Q: This site on the bacterial citrate lyase acyl carrier protein mixes exposed rings and backbone groups with charges of both signs. How can a nanobody cover the nonpolar parts while satisfying the polar ones?

The target sequence is: MKIAHPAFAGTLESSDLQVRIEPNNDGGIELVLDSTVEQQFGHAIRQVVLHTLDAMQVRDALVTIEDKGALDCVIRARVQAAVMRACDVQNIEWSQLS

The starting nanobody is: EVQLVESGGGLVQPGGSLRLSCAASDYTIIFILMGWYRQAPGKGREFVAAIWRNGKPYYADSVKGRFTISRDNSKNTVYLQMNSLRAEDTAVYYCAAQSLYNDGGDYWGQGTQVTVSS

This is the structural model for those sequences.
Amino acid sequence: MKIAHPAFAGTLESSDLQVRIEPNNDGGIELVLDSTVEQQFGHAIRQVVLHTLDAMQVRDALVTIEDKGALDCVIRARVQAAVMRACDVQNIEWSQLS
Amino acid sequence: EVQLVESGGGLVQPGGSLRLSCAASDYTIIFILMGWYRQAPGKGREFVAAIWRNGKPYYADSVKGRFTISRDNSKNTVYLQMNSLRAEDTAVYYCAAQSLYNDGGDYWGQGTQVTVSS
């Protein structure tokens, strides 16, 4: 999937995260992580984020994450939502929101 | 319910300028990202510009150097200064914003017409 414009997903509440995504014209994935649990879990959080981007076939993005201790399933969901919001809206998913 | 209200559209000659404004009806809502999209007749909606709450802007390549986005967080308002307008800038311009309340879900205005013709 190609990142076409900025978007974000998530909140700054406890056990959640905010994922901001932007196009990266220099190519590749650039990930900035600020996590309340970074000392213990920073590597694991980065791996979940990078794996999720790879699974969605995102090759080029600037990703900024502010994490308040989110579980891996929440991290995946927020990264997926941010990617979907940052793509061309003409590519409508099969499932409807409502 | 939050409403986004655009203003400042109109008819202008090529090379001219317009300034669009978009104000949220509920000034207590925090929008992390505010921006502008446009749709020309018979075309899909196209990204124009966006600005993060901290003031960092992002522009589509087609408008870089001609358009300037800004925001006033105390008024929950985003602005688009459009200079050196061209015929291909003719479109309905939509304000869009994303808030924490909808986990980044979109709010949209009803649109304002910008027409560039001699």

A: We can compare each mutant with the incumbent, the best design so far, on which it is built. All structures and effects here are computed, and none comes from a binding measurement. Numbering runs sequentially along each chain, without an antibody scheme.

Q: In the binder's CDR1, Ile32 rests against target Phe8. What does Ile32→Tyr do?

A: It is predicted to bind worse. No reliable pose emerges, so crowding by the larger ring is only a guess.

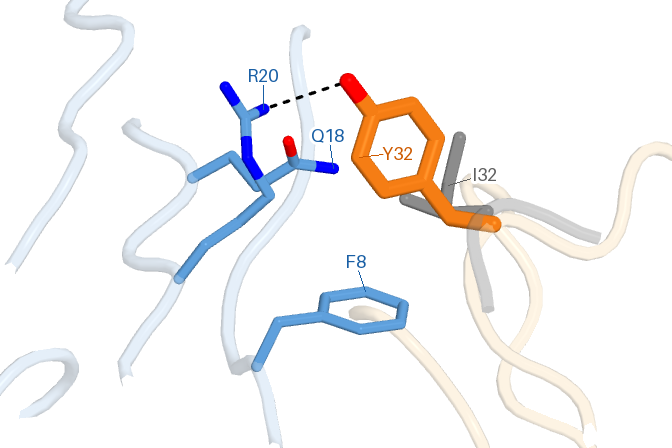
Ile32→Tyr near target Phe8, Gln18 and Arg20, with the old side chain gray, the new one orange and target residues blue. Throughout, dashed lines are the polar contacts of just the one model drawn; only those that persist from model to model count as bonds in the text.

Q: Arg53 in CDR2 has no lasting partner. What about Arg53→Glu?

A: Predicted binding is improved, and this mutant becomes the incumbent. Glu53 forms a salt bridge with target Arg20, so reversing the charge probably supplies an attraction that arginine cannot.

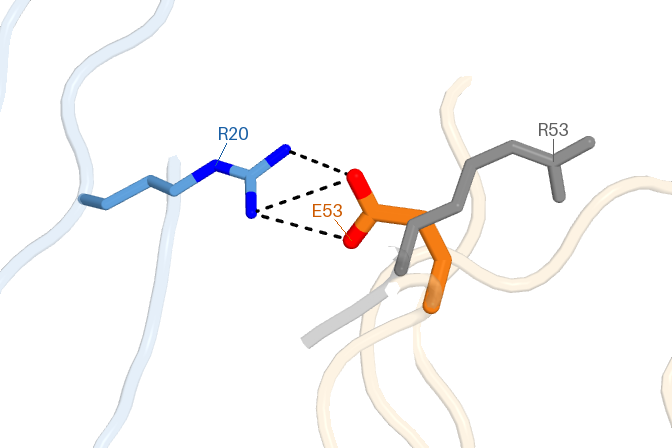
Arg53→Glu beside target Arg20.

Q: Leu33 in CDR1 lies against target Pro6. How does Leu33→Tyr fare?

A: It ranks far worse. The binder cannot be placed with confidence; perhaps the space beside that proline is too tight for an aromatic ring.

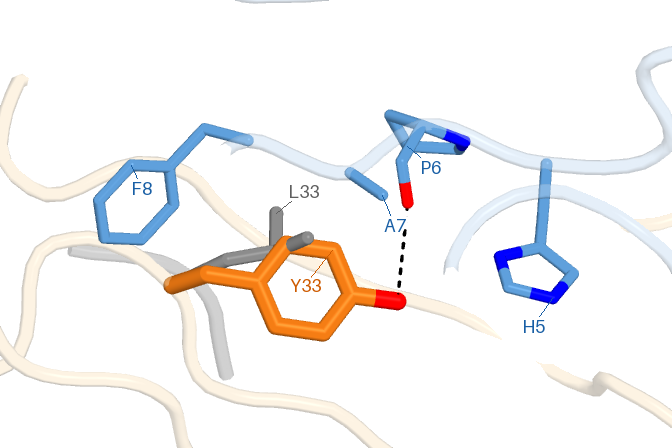
Leu33→Tyr with target His5, Pro6, Ala7 and Phe8.

Q: Lys56 in CDR2 pairs with target Glu22, while Asp106 in CDR3 has no stable contact. What of Lys56→Arg/Asp106→Trp?

A: The pair is predicted to bind far more tightly, and both changes are carried forward. Arg56 keeps the salt bridge, while Trp106 lies against target Arg85 and hydrogen-bonds to its backbone. Binder Gln98 and Asp103 gain packing on target Ala7 and Gly10, respectively. An indole suits an arginine neighbor, but this mutant alone cannot apportion the credit.

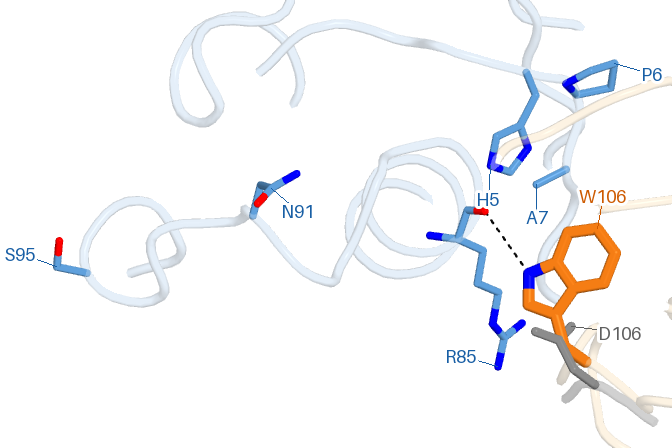
Asp106→Trp among target residues including Pro6, Ala7 and Arg85.

Q: Asp103 in CDR3 forms a salt bridge with target Arg78, touches target Thr11, and hydrogen-bonds through its backbone to target Gly10 and Arg85. With Leu33 still on target Pro6, what does Leu33→Trp/Asp103→Pro give?

A: It is computed to be strongly unfavorable, with no dependable pose. Tryptophan may be too bulky, and proline has neither a charge nor a backbone NH. Either change could be responsible.

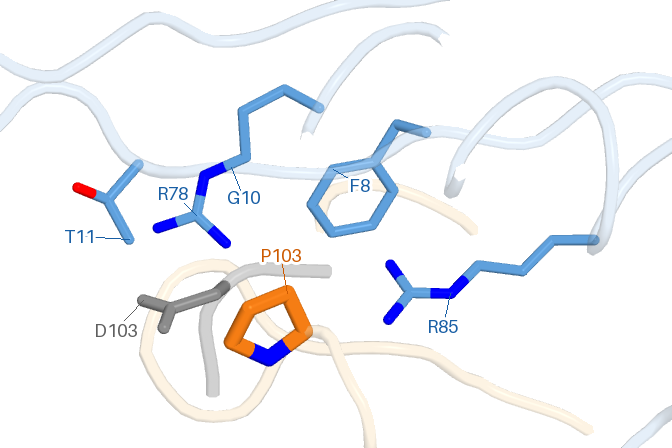
Asp103→Pro with target Phe8, Gly10, Thr11, Arg78 and Arg85.

Q: From those same contacts, what about Leu33→Thr/Asp103→Phe?

A: Predicted binding is reduced. Thr33 loses target Pro6, and Phe103 keeps the backbone hydrogen bonds but gives up the bridge to target Arg78. Both losses plausibly matter.

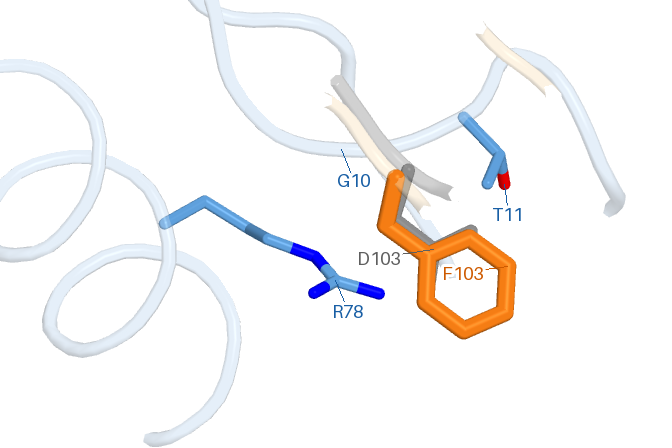
Asp103→Phe with target Gly10, Thr11 and Arg78.

Q: Trp52 in CDR2 covers target Pro6, Ala7, Phe8 and Arg20, and hydrogen-bonds to target Glu22. How does Trp52→Met compare?

A: It ranks worse. Methionine retains only target Pro6 and Phe8, the binder shifts, and Glu53 loses its salt bridge. New framework contacts apparently cannot replace a broad ring that also donates a hydrogen bond.

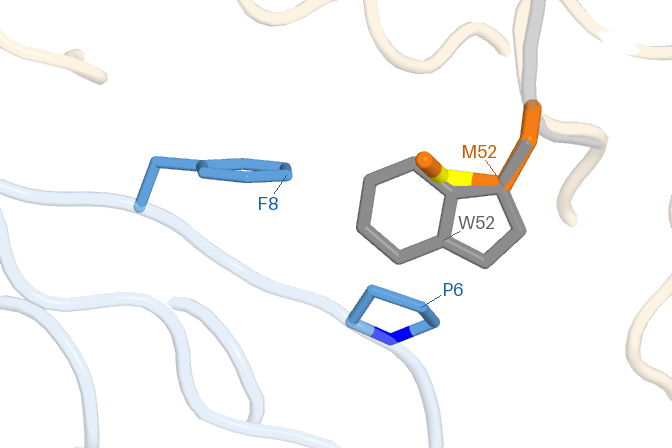
Trp52→Met near target Pro6 and Phe8, with the old binder laid onto the new pose.

Q: The backbone of Gly104 in CDR3 hydrogen-bonds to target Arg85. What happens with Gly104→His?

A: The mutant is predicted to bind more weakly. His104 only grazes that arginine, and neighboring Asp103 loses its backbone bonds to target Gly10 and Arg85, despite new packing elsewhere. A side chain here seems to disturb the loop.

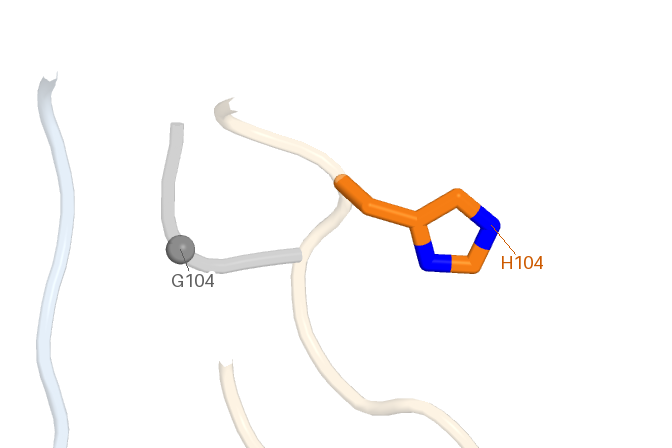
Gly104→His, with the old binder laid onto the new pose and no target residue close enough to draw.

Q: And Gly104→Tyr, at that same backbone contact?

A: This too ranks worse. Tyr104 finds no steady partner, and Asp103 again loses its bond to target Gly10. Both results suggest that the loop relies on glycine's small size or flexibility.

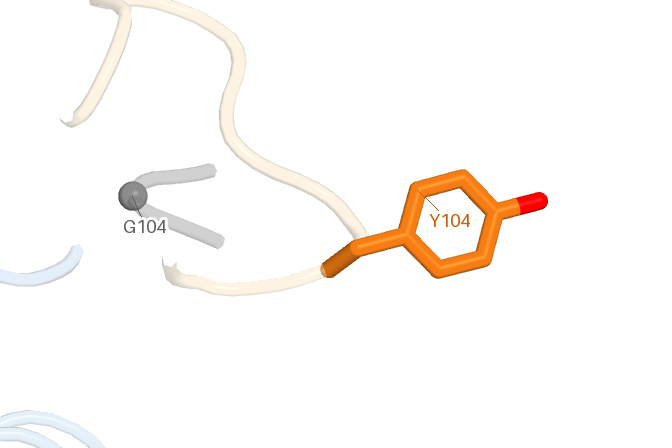
Gly104→Tyr, with the old binder superimposed on the new pose and no target residue in range.

Q: Leu100 in CDR3 leans on target Phe8. What does Leu100→Ala do?

A: It is predicted to bind better and becomes the incumbent. Ala100 just brushes target Phe8, Gly10 and Thr11, while Asp103 loses some packing and sits near the like-charged target Asp16. These contacts do not explain the gain.

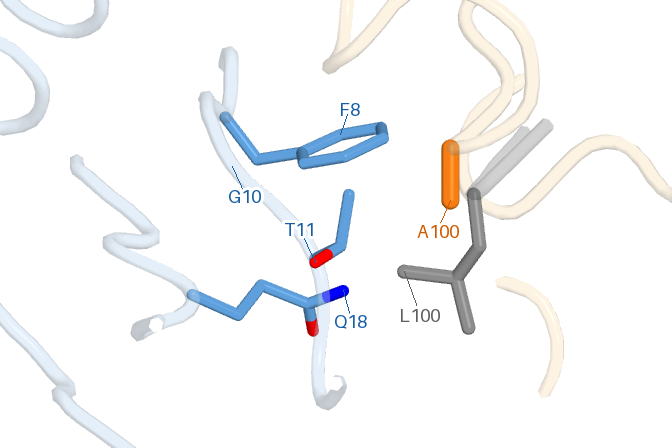
Leu100→Ala with target Phe8, Gly10, Thr11 and Gln18.

Q: Arg56 forms a salt bridge with target Glu22. What about Arg56→Val?

A: Predicted binding is essentially unchanged, so the incumbent stays. Valine makes no lasting contact, which suggests the bridge adds little, as is common for ion pairs exposed to water.

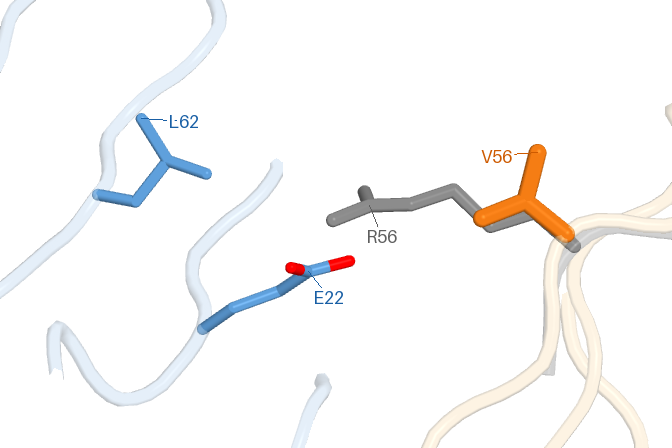
Arg56→Val near target Glu22 and Leu62.

Q: And Arg56→Lys, restoring the original partner for target Glu22?

A: It ranks about the same, and Arg56 is retained. Lysine makes the bridge too. This indifference points to Trp106 as the likely source of the earlier paired gain.

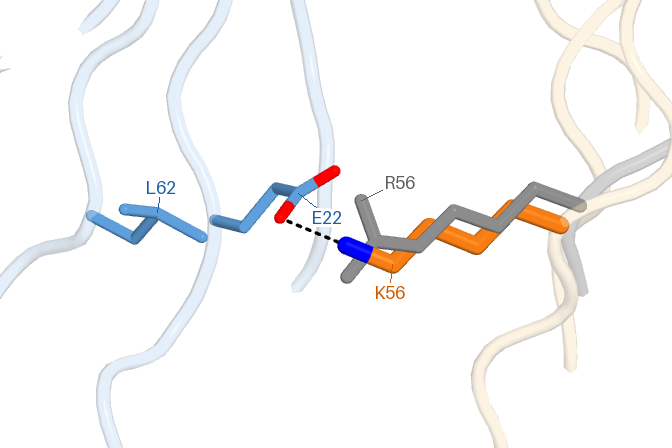
Arg56→Lys near target Glu22 and Leu62.

Q: Trp52 now contacts target Pro6, Phe8, Arg20 and Glu22, while Asn102 in CDR3 skims target Arg85. How does Trp52→Glu/Asn102→Tyr fare?

A: Predicted binding is greatly reduced. Glu52 touches target Phe8 and pairs with target Arg20, but Glu53 loses that bridge, and Tyr102 has no stable partner. Losing the indole is the likelier cause, although the changes are not separated.

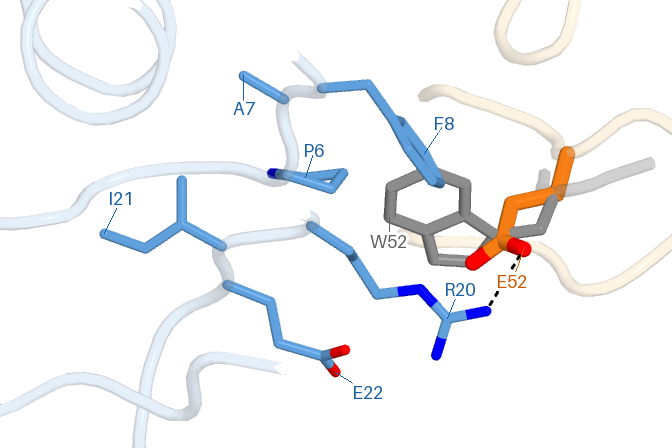
Trp52→Glu among target residues including Pro6, Phe8, Arg20 and Glu22.

Q: Tyr58 in CDR2 sits against target Pro6 and Pro23, and Ser99 in CDR3 lightly touches target Phe8. What of Tyr58→Leu/Ser99→Asn?

A: The combination is computed to be unfavorable. Leu58 reaches target Pro6 and Glu22 but not Pro23, while Asn99 remains marginal. Aromatic rings fit well against prolines, which may explain the loss, though Asn99 could contribute.

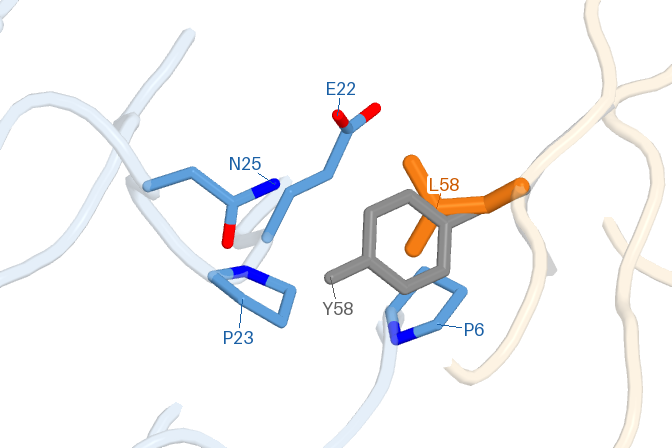
Tyr58→Leu with target Pro6, Glu22, Pro23 and Asn25.

Q: Gly105 in CDR3 has only glancing contact with target Arg85. What does Gly105→Gln do?

A: It ranks level with the incumbent and is not adopted. Glutamine's contact is just as faint, so there seems to be room here but little for it to grip.

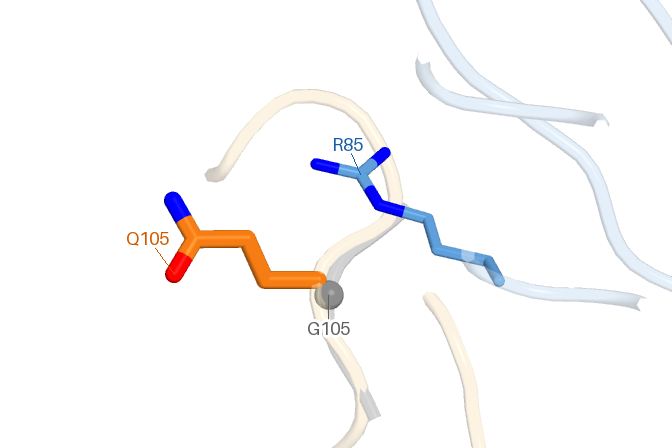
Gly105→Gln beside target Arg85.

Q: Trp106 rests on target Arg85 and bonds to its backbone. What about Trp106→Pro?

A: It is predicted to bind far more weakly. Pro106 makes no steady contact, and Asp103 loses its backbone bond to target Gly10. Besides removing the indole, proline may distort the loop.

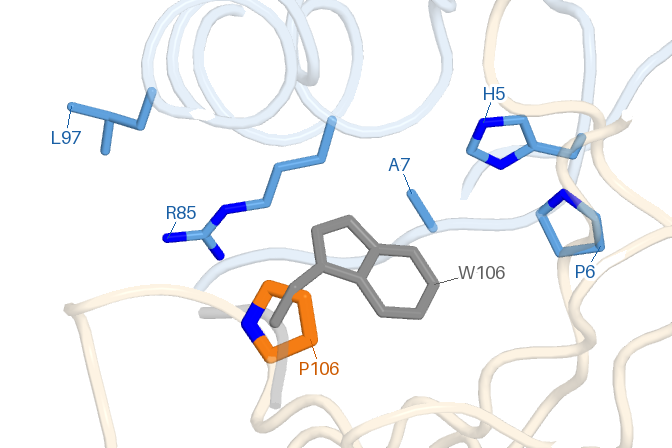
Trp106→Pro with target His5, Pro6, Ala7, Arg85 and Leu97.

Q: Asn102 only just reaches target Arg85. How does Asn102→Arg compare?

A: It ranks worse. Arg102 also makes scant contact, and Trp106 loses its hydrogen bond to target Arg85. Repulsion between the two arginines is a possible reason.

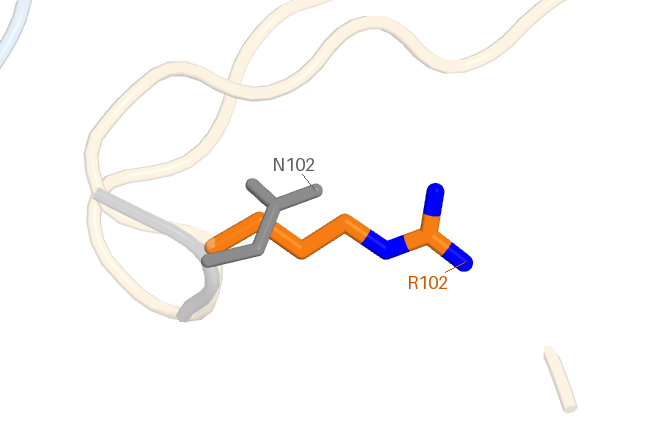
Asn102→Arg, with no target residue close enough to draw.

Q: Which design comes out best overall?

A: The one carrying Arg53→Glu/Lys56→Arg/Leu100→Ala/Asp106→Trp. It ranks far better than the start, and its interface is predicted with confidence.

Its sequence is: EVQLVESGGGLVQPGGSLRLSCAASDYTIIFILMGWYRQAPGKGREFVAAIWENGRPYYADSVKGRFTISRDNSKNTVYLQMNSLRAEDTAVYYCAAQSAYNDGGWYWGQGTQVTVSS

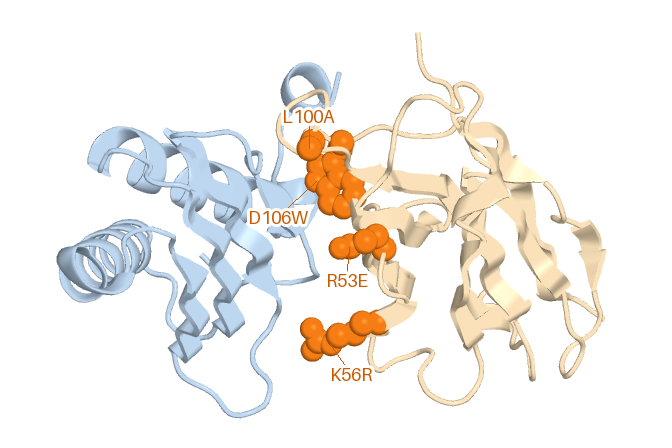
The final complex, with the target pale blue, the binder pale orange and side chains that differ from the start as orange spheres.

Q: What does this target want from a binder?

A: The predictions favor close nonpolar cover over target His5 to Phe8, supplied by binder Ile32, Leu33, Trp52 and Tyr58, with framework Tyr37 and Phe47 alongside and Gln98 bonding to the target backbone. They also favor a partner for each of the site's arginines: binder Glu53 for target Arg20, Asp103 for target Arg78, and the indole of Trp106 for target Arg85. In CDR3, alanine is preferred to leucine at 100, and glycine at 104 appears to preserve the loop's backbone hydrogen bonds.

Binder positions 56 and 105 tolerate the changes tried. The predictions argue against aromatic bulk at 32, 33 or 104, arginine at 102, and giving up the tryptophan at either 52 or 106.